Researcher: This site on a DUF4160 domain-containing protein from Treponema mixes hydrophobic side chains with charges of both signs. A binder has to cover the greasy parts without stranding a charge away from water or a partner. Ours is a 93-residue minibinder.

Target: MPSISRFFGIVIYMYPDDHNPPHFHALCDDRSCIVDINKAKAKGDLTKREKKLVEAWAEIHRNELLNNWDLMMRENRVNDIEPLK

Starting binder: DEDDEDDEDDEDDEGGKSKENIIENVKEFVDSQIDKAKKKGVSEEDAKKVADKTMKKAAKEINSDDPDIMYALLLVSILKALEKLAAAKAAKS

Computed backbone of the complex, before any changes:
Amino acid sequence: MPSISRFFGIVIYMYPDDHNPPHFHALCDDRSCIVDINKAKAKGDLTKREKKLVEAWAEIHRNELLNNWDLMMRENRVNDIEPLK
Amino acid sequence: DEDDEDDEDDEDDEGGKSKENIIENVKEFVDSQIDKAKKKGVSEEDAKKVADKTMKKAAKEINSDDPDIMYALLLVSILKALEKLAAAKAAKS
Repeated sequence: MPSISRFFGIVIYMYPDDHNPPHFHALCDDRSCIVDINKAKAKGDLTKREKKLVEAWAEIHRNELLNNWDLMMRENRVNDIEPLK
Repeated sequence: DEDDEDDEDDEDDEGGKSKENIIENVKEFVDSQIDKAKKKGVSEEDAKKVADKTMKKAAKEINSDDPDIMYALLLVSILKALEKLAAAKAAKS
């Protein structure tokens, strides 16, 4: 399944058939976080640096991420989002 | 020897981000955020003033020696400042 975005070694992914609140997954190697889209808060095994980058990216693209959440739940697809650059 | 002064090209291409690319990316982001604020009723002059002030303040307050973190946090600071300005404008209208 294609990623939504990729930056700084982090891959952004959203699963179909998931539960509220709206969230996505950020993966780096064997480590991952679940990121609440509305709060832009990451929980999990990413480093502090990786969490700060993902949280900043989530704040910047919150509306696009919420739109992707809706698309994924209804249509099992997402649009790509500009990486953090 | 009579070389012209030539101290502007001291950086080789690295294949990663250069200082000029980072500055251009920040400028593009600021322009996009100013456009969003203008659609919410904020004047371009007010939006530019807030963005400039925020960039200067954030550069002093972000305590990180990681340029990628500084960049990311700078963008968020600009976003939040302009969103706050737009919200304040809407509340007064």

Modeller: Every structure and outcome here is a computed prediction, not an assay result. The target offers R49, K52, L53, A56, E59 and I60 on helices, and F8, L84 and K85 on loops. The binder meets them with helix 3, helix 1 and some loop residues. Each candidate is compared with the template, the best design so far.

Researcher: Is the binder with N25->Q + D66->Y expected to keep, gain or lose binding?

Modeller: It is likely to lose a great deal. N25 hydrogen-bonds to the backbone of target K85, and D66 forms a salt bridge with target R49. The candidate has no reliable placement. Tyrosine cannot supply that charge, but either mutation could be responsible.

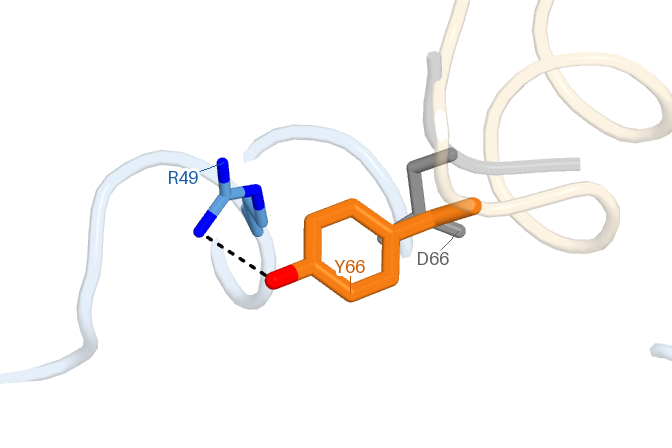
D66->Y beside target R49, with the old side chain gray, the new one orange and the target blue. Each close-up shows one of several predicted models, with close polar atoms joined by dashes; a bond that most other predictions lack is treated as absent in the text.

Researcher: Does L75->A make a better binder than the template?

Modeller: Yes, it is predicted to be better, and it becomes the template. Leucine on helix 3 rests against target I60, which alanine only grazes. Less contact does not explain a gain, though the smaller side chain may let the helix settle more comfortably.

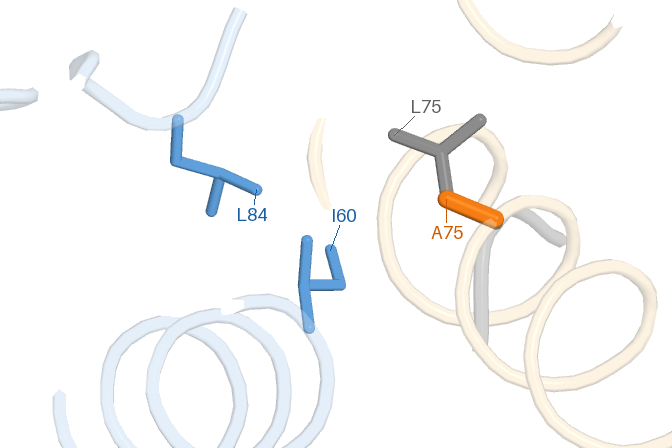
L75->A with target I60 and L84.

Researcher: Is D68->S predicted to bind more strongly?

Modeller: No, it appears to bind more weakly. Serine keeps aspartate's contact with target F8 but loses the salt bridge to target R49, suggesting that the negative charge matters. Binder K17 also loses its hydrogen bond to the backbone of target K85.

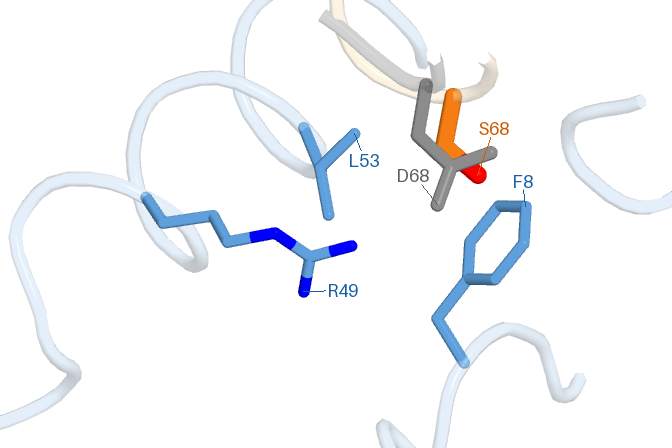
D68->S with target F8, R49 and L53.

Researcher: What should happen to binding with E28->Y + I69->Y?

Modeller: A large loss is likely. In the template, E28 pairs with target K85, while I69 nestles against target R49, K52 and L53. The candidate's position is uncertain. A missing charge, an oversized ring at 69, or both could be the cause.

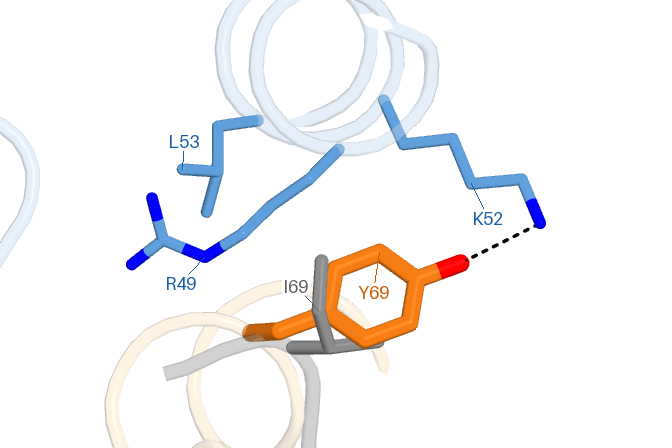
I69->Y with target R49, K52 and L53.

Researcher: Would F29->L + L79->F be the better binder?

Modeller: No, it is predicted to be poorer. F79 lies against target E59 and I60, which leucine only brushed, but L29 gives up phenylalanine's contact with I60. Perhaps the new ring cannot make up for the old one, although neither mutation appears alone.

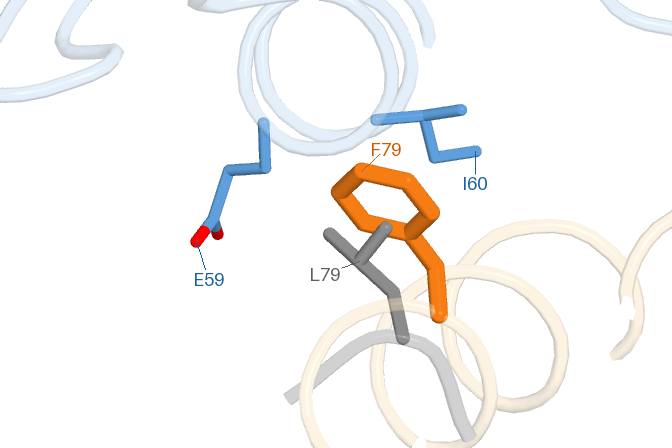
L79->F with target E59 and I60.

Researcher: Should K17->V + K80->L bind more tightly?

Modeller: No, it is expected to bind far more weakly. K17 hydrogen-bonds to the backbone of target K85, and K80 pairs with target E59. Neither hydrophobic replacement can make such side-chain bonds, which may be why no dependable pose emerges.

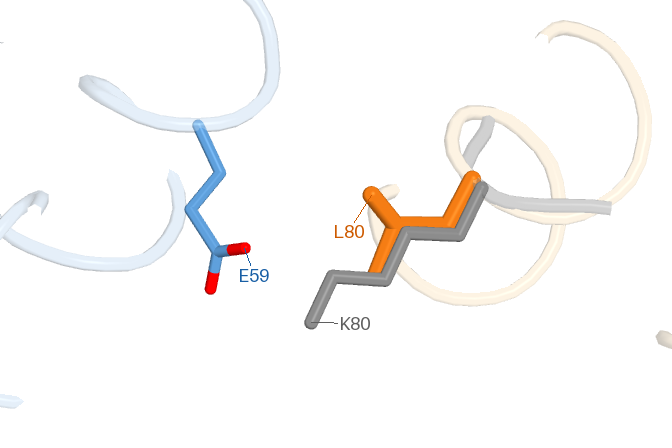
K80->L laid onto the earlier design's pose, with target E59.

Researcher: Does Y71->E keep, gain or lose binding?

Modeller: It is likely to lose heavily. The tyrosine on helix 3 lies against target L84 and K85, whereas the glutamate version has no well-defined placement. An acid might seem to suit a nearby lysine, but the ring's broad surface is probably what this spot needs.

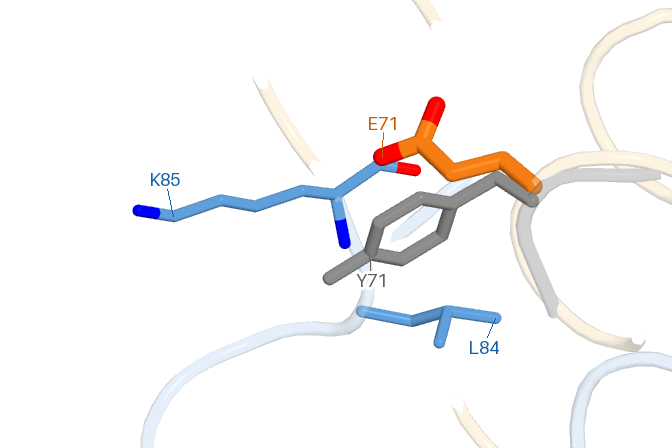
Y71->E laid onto the earlier design's pose, with target L84 and K85.

Researcher: Is E28->D + F29->D an improvement on the template?

Modeller: No, it is predicted to be a much poorer binder. D28 keeps the charge but loses the salt bridge to target K85, perhaps for lack of reach. D29 abandons target I60 and only skims K85. Binder K17 loses its backbone hydrogen bond too.

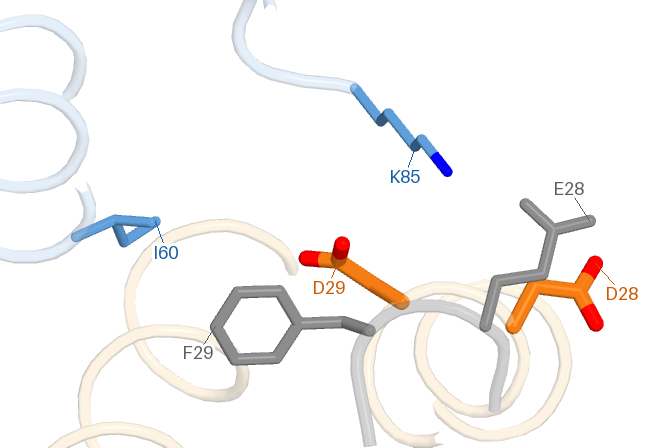
E28->D + F29->D with target I60 and K85.

Researcher: Is binding predicted to be stronger with D7->E + K80->R?

Modeller: Yes, it appears stronger, and both mutations enter the template. Loop position 7 has no lasting target contact either way. R80 keeps the salt bridge to target E59 and also lies against that residue, while binder V76 loses its E59 contact. Arginine's broad charged group is a plausible explanation, but it is not isolated.

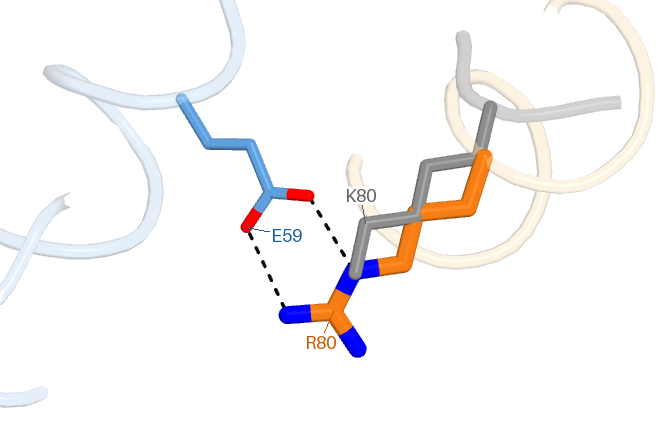
K80->R with target E59.

Researcher: Which way is binding expected to go with E28->Q + V76->A?

Modeller: It is likely to fall sharply. In this template, E28 only grazes target K85, and V76 sits against target A56. The candidate cannot be placed with confidence. Alanine may leave a gap, and glutamine removes a charge near the lysine.

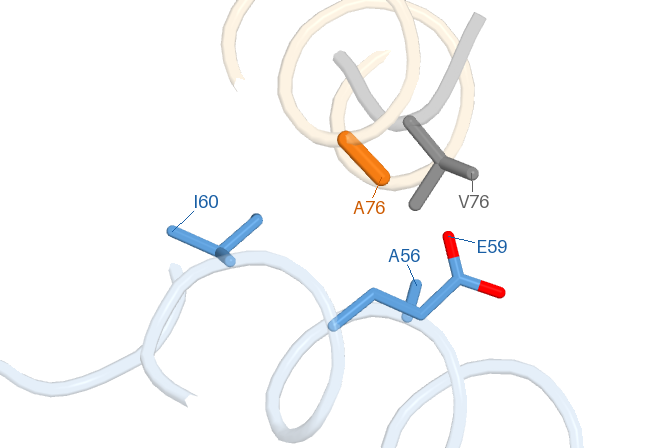
V76->A with target A56, E59 and I60.

Researcher: Does D1->S + I34->V give a better binder?

Modeller: Yes, the prediction is better, so this becomes the template. Neither the chain's first residue nor position 34 on helix 1 holds a target contact, before or after. The contacts leave this gain unexplained.

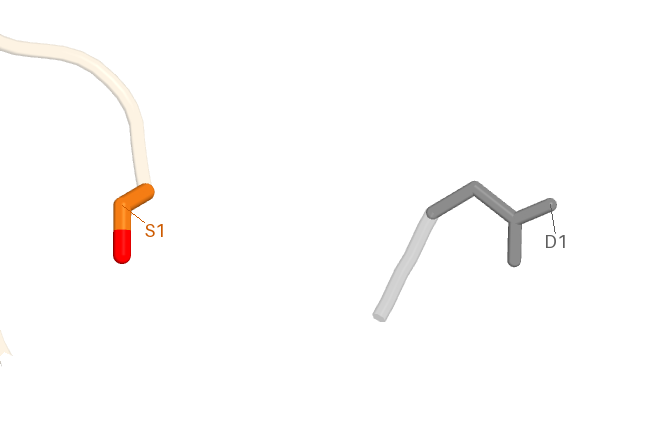
D1->S, with the old binder laid onto the new pose and no target residue close enough to draw.

Researcher: Should Y71->R + V76->I strengthen binding?

Modeller: No, it is predicted to bind much more weakly. R71 stays against target K85 and hydrogen-bonds to its backbone, but loses target L84. I76 adds target I60 to valine's contacts with A56 and E59. Meanwhile, binder E28 loses the salt bridge to K85 that it has in this template. As with glutamate at 71, losing the ring may be costly, though isoleucine could contribute.

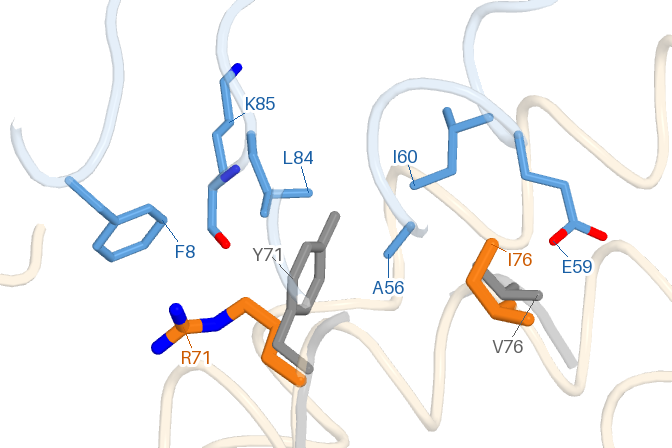
Y71->R + V76->I with target F8, A56, E59, I60, L84 and K85.

Researcher: Is S32->R + V34->L expected to keep, gain or lose binding?

Modeller: It is likely to lose substantially. Neither original helix 1 residue engages the target, and L34 does not either. R32, however, brings a positive charge close to target K85. Repulsion is a reasonable inference, though leucine could also disturb the binder's own packing.

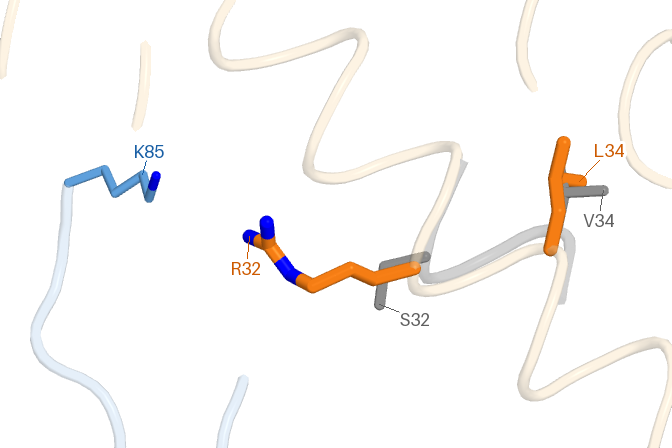
S32->R + V34->L with target K85.

Researcher: Is the D12->E version better than the template?

Modeller: No, they are predicted to be on par, and the template keeps D12. One loop acid replaces another, with neither making a sustained target contact.

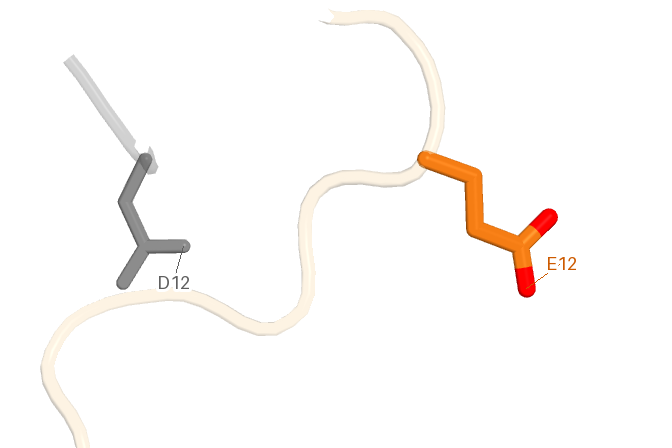
D12->E, with the old binder laid onto the new pose and no target residue close enough to draw.

Researcher: Is E28->R + D68->W predicted to bind more strongly?

Modeller: No, it appears far weaker. The salt bridges from E28 to target K85 and from D68 to target R49 both disappear. W68 keeps target F8 and reaches K85, and binder N25 gains a hydrogen bond to that lysine's backbone. These additions apparently cannot replace the charge pairs.

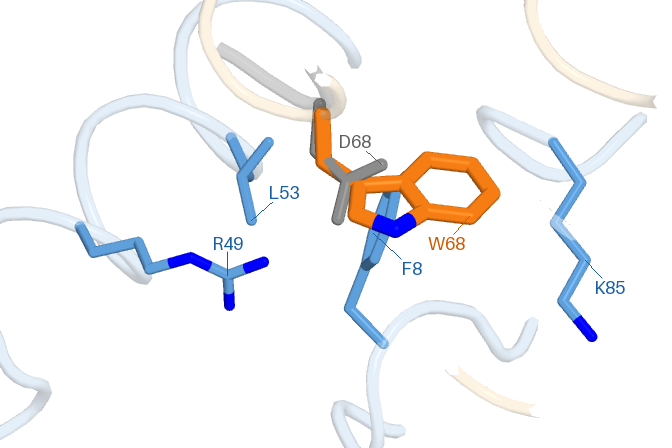
D68->W with target F8, R49, L53 and K85.

Researcher: What is expected of binding with I69->L?

Modeller: It is likely to stay about the same, so I69 remains. Leucine holds target K52 and L53 but lets go of R49, while binder A72 gains contact with target L84. A similarly sized hydrophobic side chain seems to be tolerated.

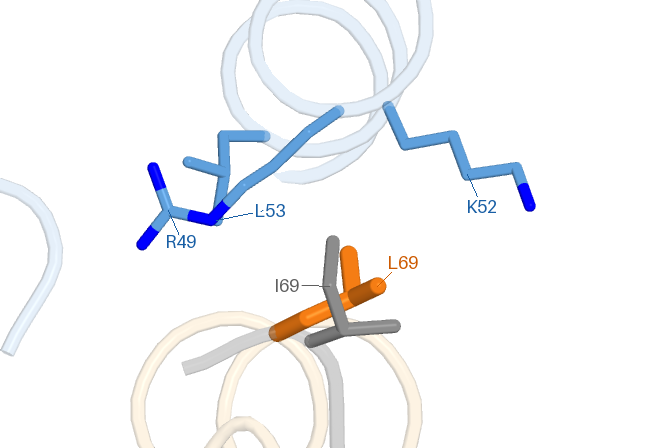
I69->L with target R49, K52 and L53.

Researcher: Which design is best overall?

Modeller: The one carrying D1->S + D7->E + I34->V + L75->A + K80->R. It is predicted to bind far better than the start, with a confidently modelled interface.

Final binder: SEDDEDEEDDEDDEGGKSKENIIENVKEFVDSQVDKAKKKGVSEEDAKKVADKTMKKAAKEINSDDPDIMYALLAVSILRALEKLAAAKAAKS

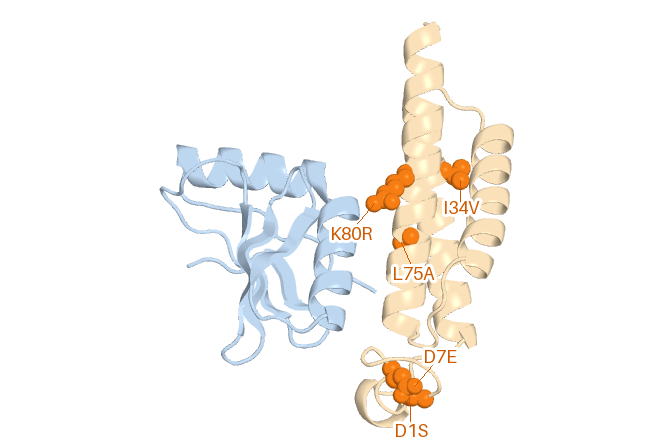
The whole final complex, with the target pale blue, the binder pale orange and side chains that differ from the start as orange spheres.

Researcher: What does this target want from a binder?

Modeller: The predictions favor hydrophobic contacts flanked by matched charges. On helix 3, that means isoleucine or leucine at 69 against target K52 and L53, tyrosine at 71 against target L84 and K85, and a small alanine at 75. Binder V76 covers target A56 and E59, while binder F29 and L79 meet target I60.

Around these, the favored design places acids at 66 and 68 opposite target R49, arginine at 80 opposite target E59, and glutamate at 28 opposite target K85. Binder N25 rests against that lysine, and binder K17 bonds to its backbone.

Single mutations argue against serine at 68 and glutamate at 71. Paired mutations suggest, less certainly, avoiding arginine near target K85, a bulky ring at 69, loss of the ring at 29, resizing V76, and removal of the other charge partners.